# Editing a minibinder against Drosophila LAMTOR3

The starting design was an 88-residue minibinder that set a helix and a strand against the Ragulator complex protein LAMTOR3 homolog of Drosophila melanogaster. All structures and binding outcomes here were predicted in silico, not measured.

Target sequence: MSDDIKKYLDGLLQKVSGLYVIQITDRDGVPLLRVSQEKNVDFALMPSFIPTFTTACDQASKLGLGRNKTIISMYSNYQVVQMNKLPLILTFVGAENCNTGHILALEHQVDGYLEDIKQAVTEA

Starting binder: SDDEARFRALAAELRQVVAEMMRLAVGAGIPVRFVSERVRLGRAPEVFDGEDIPDDELDDPVVIYNVTYLVNGRLVRARIFVINDPNN

Here is the predicted structure of the unmutated complex.
């Protein structure tokens, strides 16, 4: 996995005040890339979180409202924004008062690297 | 109506998976007890109270869960927004 992509994602963390984690995984939760600047959040989110999101995404797509693309979970001390970018899952973790709209906008800035990440996984 | 009942049944099934996401987000091994939950259908501008929302998401349907739960002896509230693409 390229250090250039990780450095770019670290830059995105600094652009959005209160953003703690950007993580990219496959549907099964296998981590492909992660950057963070808040240690206490990293361990809380990893083992089963992504497969559970994938299940939620599939269930939400059955509501008759089109396909699910994003789930935002606002908890007392932080928020989690998860995006379905098949075959990848994007996960953002930020402070409860982090600007959710700024997090949502990061999708477009990550999209340009998703093909590079997909290619790296396929060649492995 | 049948449509409302169907929506509520499907939203209740989704809610159970959302609850599992919440338990994982609180932390492994930390007990969580759900106290109350309200669900409704909305749109992004109704939900964020003037938050910056990308222009291409303003009309997206949002299922909104307002949940009160007990963790470590404290009542806390969570808000879950399930955003779909209506054009798929």
């Amino acid at each position: 996995m390229s250090d250039d992509i990780k450095k770019y994602l670290d830059g995105l963390l600094q652009k959005v005040s209160g953003l703690y984690v950007i993580q990219i995984t496959d549907r099964d939760g296998v981590p492909l890339l992660r950057v963070s600047q808040e240690k206490n959040v990293d361990f809380a989110l990893m083992p089963s979180f992504i497969p559970t999101f994938t299940t939620a995404c599939d269930q939400a797509s059955k509501l008759g409202l089109g396909r699910n693309k994003t789930i935002i979970s606002m908890y007392s001390n932080y928020q989690v924004v998860q995006m379905n970018k098949l075959p990848l899952i994007l996960t953002f973790v930020g402070a409860e008062n982090c600007n959710t709209g700024h997090i949502l906008a990061l999708e477009h800035q990550v999209d340009g690297y998703l093909e590079d990440i997909k290619q790296a996984v396929t060649e492995a | 109506s049948d449509d409302e009942a169907r929506f509520r049944a499907l939203a209740a099934e989704l809610r159970q998976v959302v609850a599992e996401m919440m338990r994982l987000a609180v932390g492994a091994g930390i007990p969580v007890r759900f106290v109350s939950e309200r669900v409704r259908l909305g749109r992004a501008p109704e939900v964020f109270d003037g938050e910056d929302i990308p222009d291409d998401e303003l009309d997206d349907p949002v299922v909104i869960y307002n949940v009160t739960y007990l963790v470590n002896g404290r009542l806390v509230r969570a808000r879950i927004f399930v955003i779909n693409d209506p054009n798929n």

The binder's helix, from Leu10 to Ala25, lay along the target surface running from Ser48 to Leu63. Its third strand paired through backbone hydrogen bonds with target Arg67 to Met74. Binder Asn84 hydrogen-bonded near the target's helix-to-strand turn, while binder Glu57 and Asp60 formed salt bridges with target Lys69.

Each mutant was built on the running best, and every edited residue belonged to the binder.

## Mutant 1: Val17 to Pro, Pro54 to Glu, Phe81 to Leu

Val17 had rested on target Thr55 and Ala56, and Phe81 on target Ile72 and Met74. Pro54 had no steady partner. Against the running best, predicted binding was equivalent, so the start was retained.

Pro17 moved to target Thr52, and Glu54 grazed target His108. Leu81 kept the ring's contacts, suggesting that an aliphatic side chain sufficed.

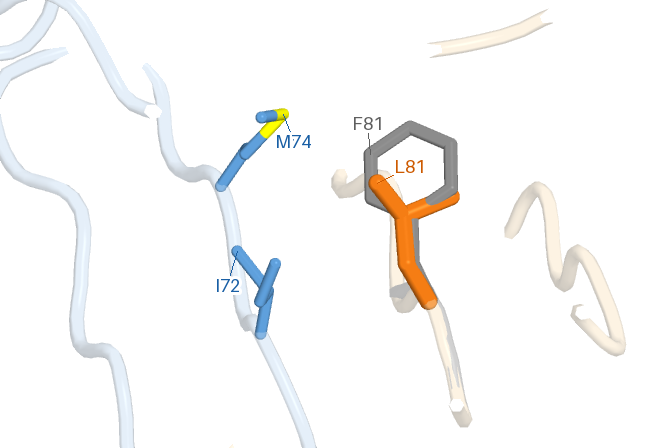
Phe81 to Leu beside target Ile72 and Met74, with the old side chain gray, the new one orange and target residues blue. In every panel, a dashed line is a polar contact in that particular model; the text counts only contacts that most of the models share.

## Mutant 2: Asn66 to Asp, Arg79 to Lys, Ile83 to Leu

Arg79 had paired with target Met74, Ile83 had touched target Lys69, Thr70 and Ile72, and Asn66 had no lasting contact. With these edits, predicted engagement was preserved, and none was kept.

Leu83 lost target Ile72, but the strand pairing survived, probably because it relied on backbone atoms.

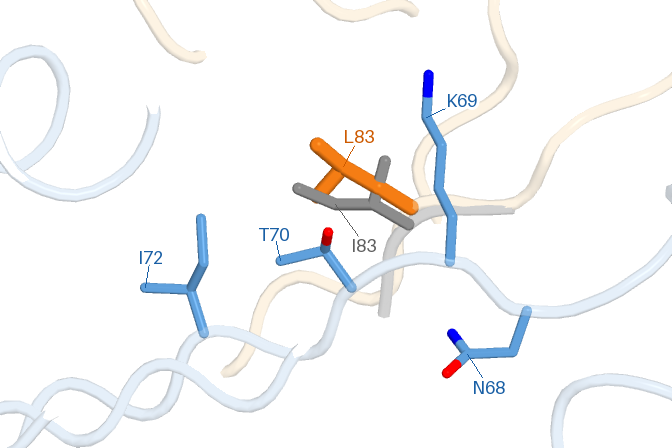
Ile83 to Leu beside target Asn68, Lys69, Thr70 and Ile72.

## Mutant 3: Met22 to Tyr, Leu24 to Lys, Ala25 to Gln, Ile80 to Met

Met22 and Ala25 had met target Tyr75, Leu24 had covered target Ser48, Phe49 and Thr52, and Ile80 had touched target Ser73. This combination probably worsened modelled binding and was dropped.

Lys24 retained only target Ser48, and Gln25 reached target Phe43 but lost a backbone hydrogen bond to target Tyr78. Tyr22 added target Ser73, while Met80 shifted to target Ile71. Charged lysine may have suited the aromatic patch poorly, though no edit was isolated.

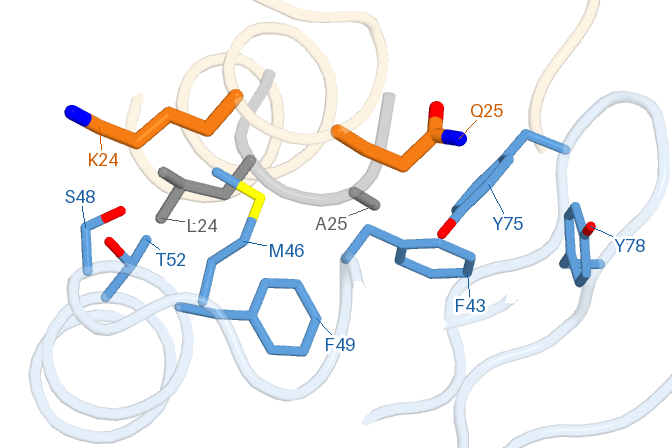
Ala25 to Gln and Leu24 to Lys near target Phe43, Ser48, Phe49 and Tyr75.

## Mutant 4: Leu24 to Met, Tyr69 to Met, Asn84 to Trp

Asn84 had hydrogen-bonded to target Asn68 and the backbones of target Ala60 and Gly66. Leu24 had sat by target Phe49, and Tyr69 had brushed target Tyr75. The binder ended up worse in predicted binding, and the edits were discarded.

Trp84 traded those bonds for one to the backbone of target Leu65. Met24 slid to target Met46, and Met69 had no steady contact. Disruption at either 24 or 84 could have been responsible.

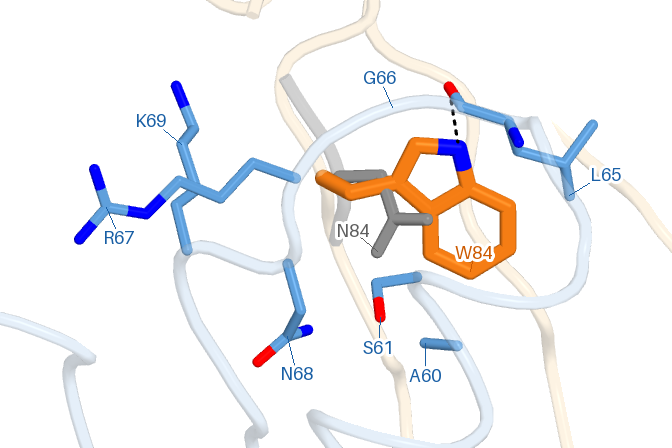
Asn84 to Trp among target Ala60, Leu65, Gly66 and Asn68.

## Mutant 5: Leu14 to Tyr, Phe81 to Tyr, Asn84 to Trp, Pro86 to Trp

Leu14 had contacted target Ala56 and Ala60, and Phe81 target Ile72 and Met74. Asn84 had bonded into the turn, which Pro86 skimmed. Predicted association was on par with the running best, which stood.

Trp84 made no hydrogen bonds, Tyr81 lost target Met74, and Trp86 stayed peripheral. Tyr14 hydrogen-bonded to target Ala56 and Asn68, perhaps compensating for the missing amide.

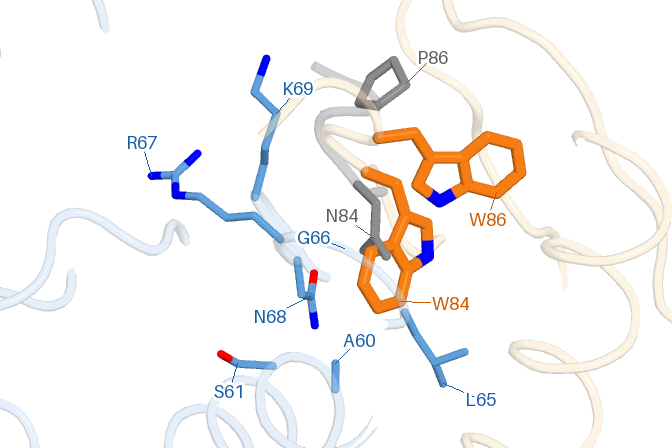
Asn84 to Trp and Pro86 to Trp near target Ala60, Leu65, Gly66 and Asn68.

## Mutant 6: Val17 to Pro, Met22 to Ile

Val17 had lain against target Thr55 and Ala56, and Met22 against target Tyr75. Compared with the running best, predicted binding was stronger, and both edits were carried forward.

Pro17 touched target Ala56, Ile22 only grazed target Tyr75, and the backbone of binder Met21 gained a hydrogen bond to that tyrosine. The helix may have resettled, since proline and branched isoleucine can both alter helical geometry.

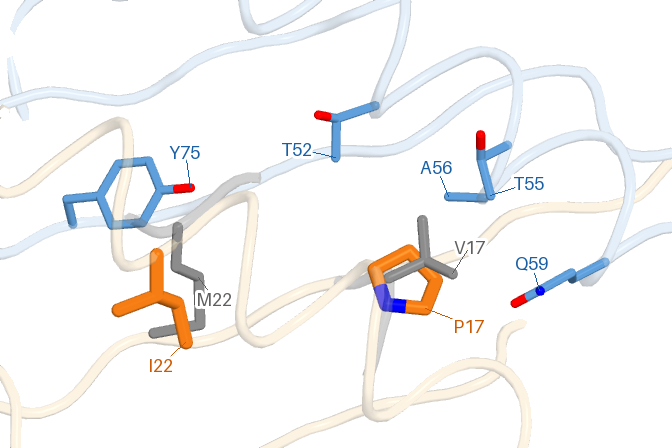
Val17 to Pro and Met22 to Ile near target Thr55, Ala56 and Tyr75.

## Mutant 7: Glu51 to Asp, Val76 to Lys, Asn84 to Phe, Pro86 to Asp

Asn84 had held the turn, with Pro86 at its edge. Glu51 had skimmed target Asn99 and His102, and Val76 target Ser76. With these edits, predicted engagement was impaired, so they were dropped.

Phe84 leaned on target Ala60 and Asn68, while the other new residues made little or no contact. The ring's inability to replace the amide's hydrogen bonds was a plausible cause.

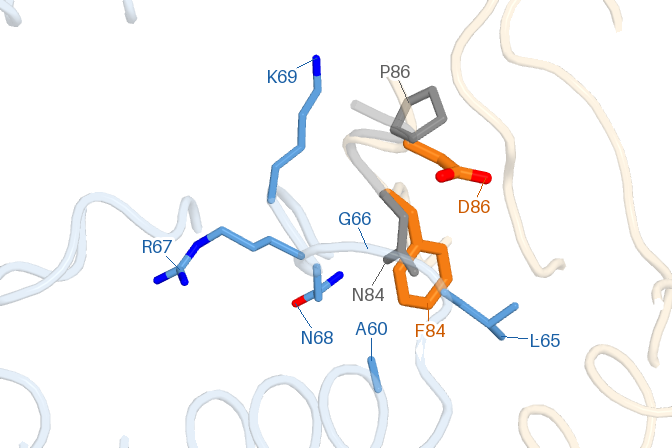
Asn84 to Phe and Pro86 to Asp near target Ala60, Leu65 and Asn68.

## Mutant 8: Arg15 to Ala, Ala28 to Pro, Phe81 to Leu

Only Phe81 had steady partners, target Ile72 and Met74. This set slightly improved modelled binding and became the running best.

Leu81 preserved those contacts, Pro28 brushed target Met46, and Ala15 stayed clear. Binder Leu24 and Leu41 gained contact with target Thr52 and Leu65 respectively, hinting at a subtly closer fit.

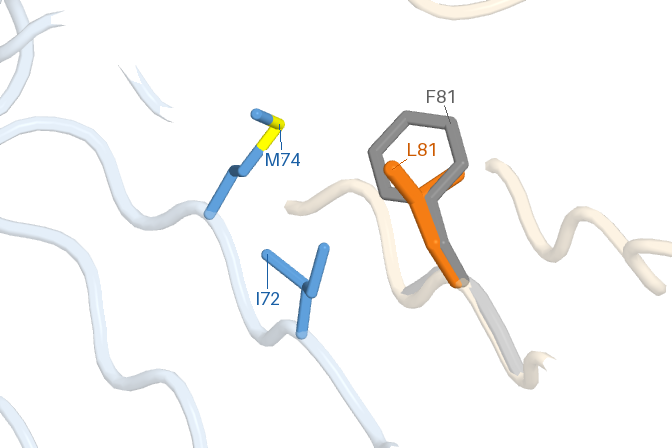
Phe81 to Leu against target Ile72 and Met74.

## Mutant 9: Val18 to Leu, Pro54 to Glu, Arg77 to Lys, Asn88 to Ser

Asn88 had touched target Arg67, and Arg77 had skimmed target Met74 and Ser76. Val18 and Pro54 lacked steady partners. The binder ended up better in predicted binding, and all four edits were kept.

Ser88 added a hydrogen bond to the backbone of target Arg67, possibly securing the end of the paired strand. Leu18 lightly met target Ala56 and Ile71, Lys77 remained marginal, and Glu54 stayed free. Their contributions could not be separated.

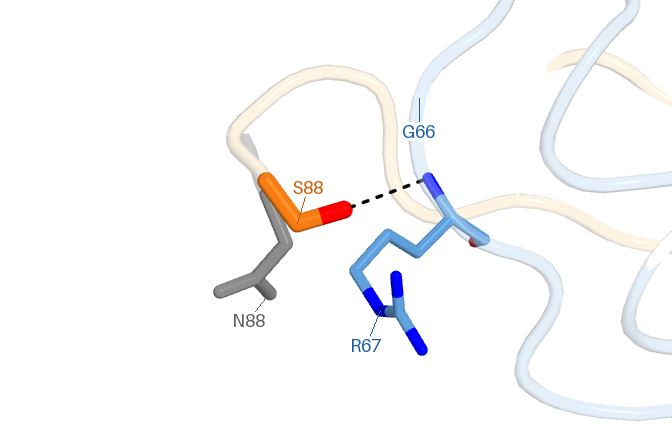
Asn88 to Ser beside target Gly66 and Arg67.

## Mutant 10: Ala25 to Phe, Val82 to Ser

Ala25 had touched target Tyr75 and bonded through its backbone to target Tyr78, while Val82 had covered target Ile71. Predicted association was disfavored relative to the running best, and neither edit was kept.

Phe25 met target Phe43, Tyr75 and Tyr78 but lost the hydrogen bond. Ser82 left target Ile71 and bonded to target Asn68. The new contacts apparently did not repay the losses.

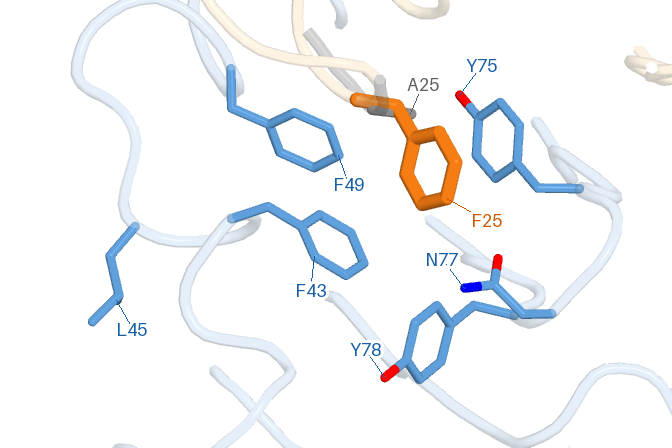
Ala25 to Phe among target Phe43, Tyr75 and Tyr78.

## Mutant 11: Glu13 to Leu, Arg79 to Lys

Glu13 had grazed target Gln59, and Arg79 had paired with and leaned on target Met74. Predicted binding was equivalent to the running best, which remained.

Both replacements reproduced those contacts, suggesting that neither original side chain was specifically needed.

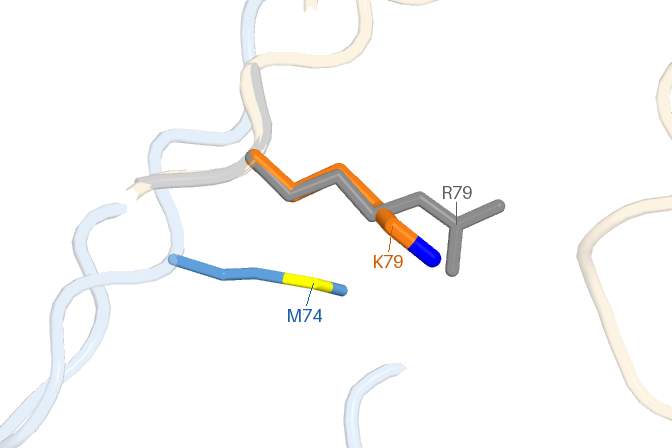
Arg79 to Lys beside target Met74.

## Mutant 12: Leu10 to Val, Ala78 to Tyr

Leu10 had rested on target Leu63, and Ala78 on target Tyr75. With this pair, expected engagement was preserved, and neither was adopted.

Both positions kept their partners, and Val10 added target Lys62. Gains elsewhere may have balanced lost strand packing against target Ile72 and Met74.

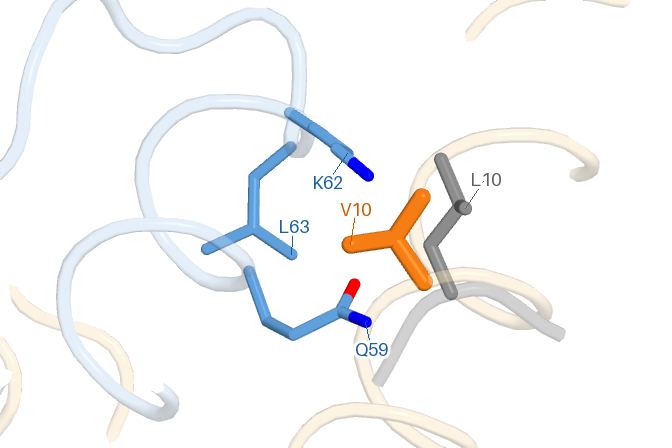
Leu10 to Val near target Gln59, Lys62 and Leu63.

## Mutant 13: Ala19 to Lys, Glu37 to Thr, Arg43 to Lys

None of these residues had steadily contacted the target. The edits left modelled binding about the same and were not kept.

Their replacements also stayed off the interface, which likely explained the result.

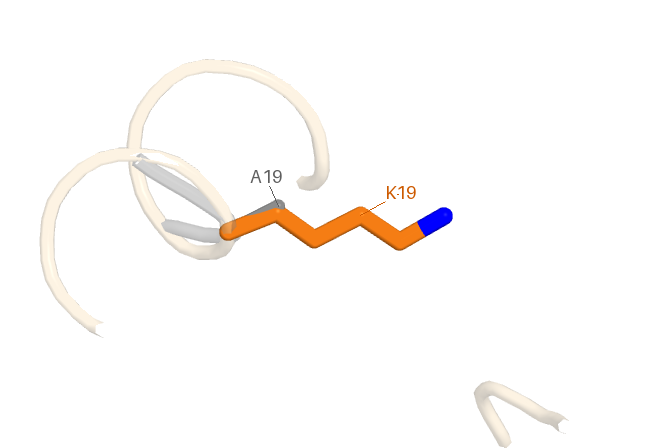
Ala19 to Lys, with no target residue close enough to draw.

## Mutant 14: Pro17 to Ser, Leu24 to Val, Ala78 to Lys, Ser88 to Leu

Pro17 had touched target Thr55, Ala56 and Gln59, and Leu24 the patch around target Phe49. Ala78 had met target Tyr75, and Ser88 had bonded to target Arg67. The binder ended up worse in predicted binding, and the set was dropped.

Ser17 kept only target Ala56, and Leu88 lost the hydrogen bond. Val24 retained its partners, and Lys78 bonded to the backbone of target Tyr75. Reduced packing at 17 and the missing hydroxyl at 88 may have contributed.

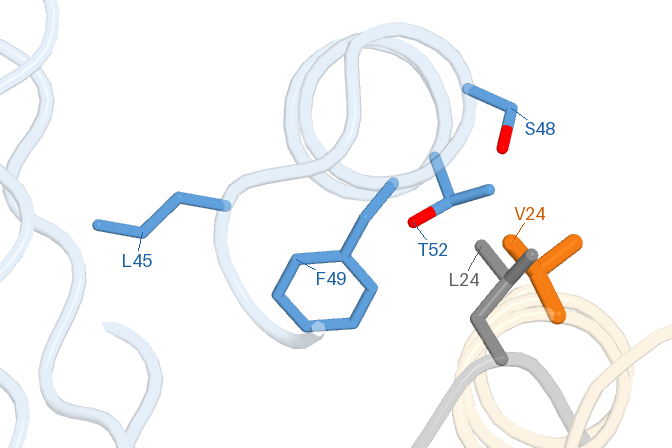
Leu24 to Val near target Ser48, Phe49 and Thr52.

## Mutant 15: Ala15 to Arg, Pro17 to Val, Leu81 to Phe, Ser88 to Asn

These edits restored starting residues. Ala15 had been free, Pro17 on the target helix, Leu81 on target Ile72 and Met74, and Ser88 bonded to target Arg67. Predicted association was on par with the running best, which stayed.

Val17 lost target Gln59 and Asn88 lost the hydrogen bond, while contacts at 15 and 81 held. The earlier gains therefore seemed not to depend on these four residues as a group.

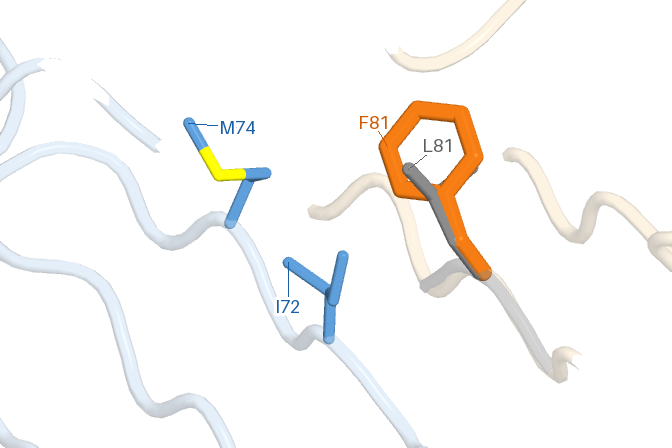
Leu81 to Phe beside target Ile72 and Met74.

## Mutant 16: Met21 to Gln, Arg79 to Trp

Met21 had contacted target Thr52, and Arg79 target Met74. Against the running best, computed binding was equivalent, and neither edit advanced.

Trp79 kept its partner, and Gln21 hydrogen-bonded to target Gln82 and the backbone of target Phe49. Those bonds may only have repaid the cost of stripping water from the amide.

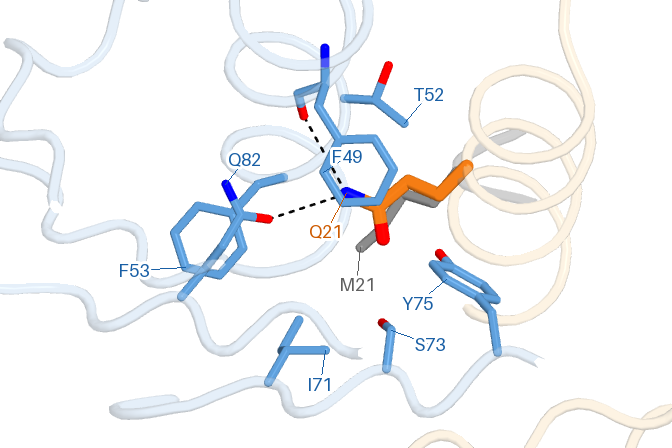
Met21 to Gln among target Phe49, Thr52 and Gln82.

## Mutant 17: Arg6 to Gln, Pro17 to Asn, Arg79 to Trp, Asn84 to Gln

Arg6 had brushed target Lys62, Pro17 had sat on the target helix, Arg79 on target Met74, and Asn84 in the turn. With these edits, predicted engagement was preserved, leaving the running best unchanged.

Gln84 kept the hydrogen bonds to target Ala60, Gly66 and Asn68, suggesting that a longer amide fitted. Asn17 bonded to the backbone of target Thr52, Trp79 stayed paired, and Gln6 lost contact.

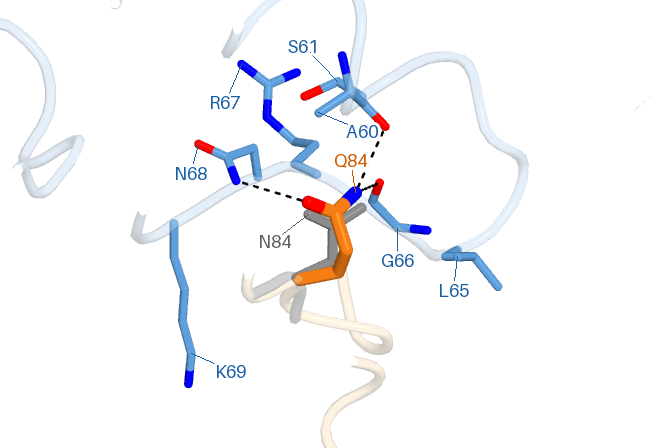
Asn84 to Gln among target Ala60, Gly66 and Asn68.

## Mutant 18: Leu81 to Trp, Val82 to Tyr, Ile83 to Leu

Leu81 had covered target Ile72 and Met74, Val82 target Ile71, and Ile83 target Thr70 and Ile72. This combination worsened modelled binding and was discarded.

The strand contacts persisted and Tyr82 reached target Ala60, but binder Leu14 and Glu20 lost target Ala56 and Thr52 respectively. The larger rings may have displaced the binder's helix.

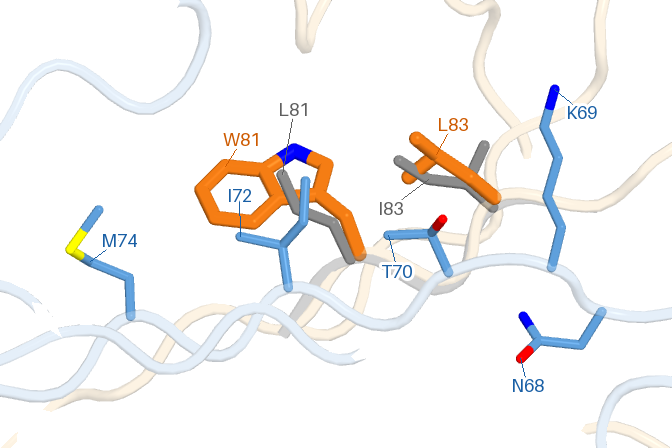
Ile83 to Leu and Leu81 to Trp along target Lys69, Thr70, Ile72 and Met74.

## The final design and what the target wanted

Mutant 9 was the overall best, with predicted binding far better than the start. It carried Arg15 to Ala, Val17 to Pro, Val18 to Leu, Met22 to Ile, Ala28 to Pro, Pro54 to Glu, Arg77 to Lys, Phe81 to Leu and Asn88 to Ser.

Final binder: SDDEARFRALAAELAQPLAEMIRLAVGPGIPVRFVSERVRLGRAPEVFDGEDIEDDELDDPVVIYNVTYLVNGRLVKARILVINDPNS

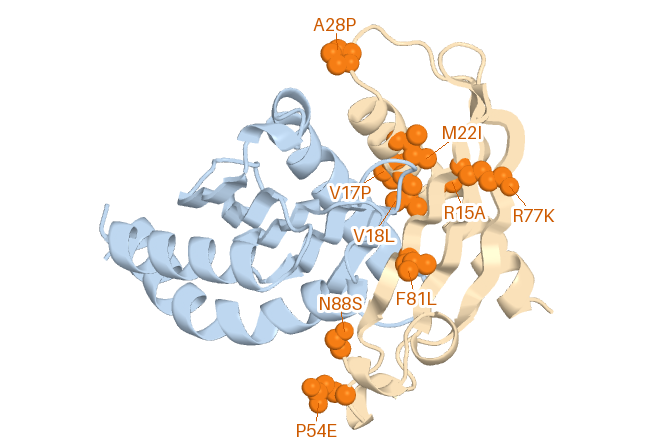
The final complex, with the target pale blue, the binder pale orange and side chains that differ from the start as orange spheres.

The predictions favored a binder strand paired with target Arg67 to Met74, carrying leucine or phenylalanine at 81, valine at 82, an aliphatic residue at 83 and an amide at 84. Binder position 79 tolerated varied side chains. Binder Glu57 and Asp60 complemented target Lys69, though neither was tested.

On the binder's helix, the favored design placed nonpolar residues at 10, 14, 17 and 21, leucine at 24 and small alanine at 25, although amides were tolerated at 17 and 21. The predictions argued against replacing Leu24, enlarging Ala25, or putting serine or tyrosine at 82. Aromatics at 84 broke even at best. Because every mutant combined edits, these preferences remained inferences.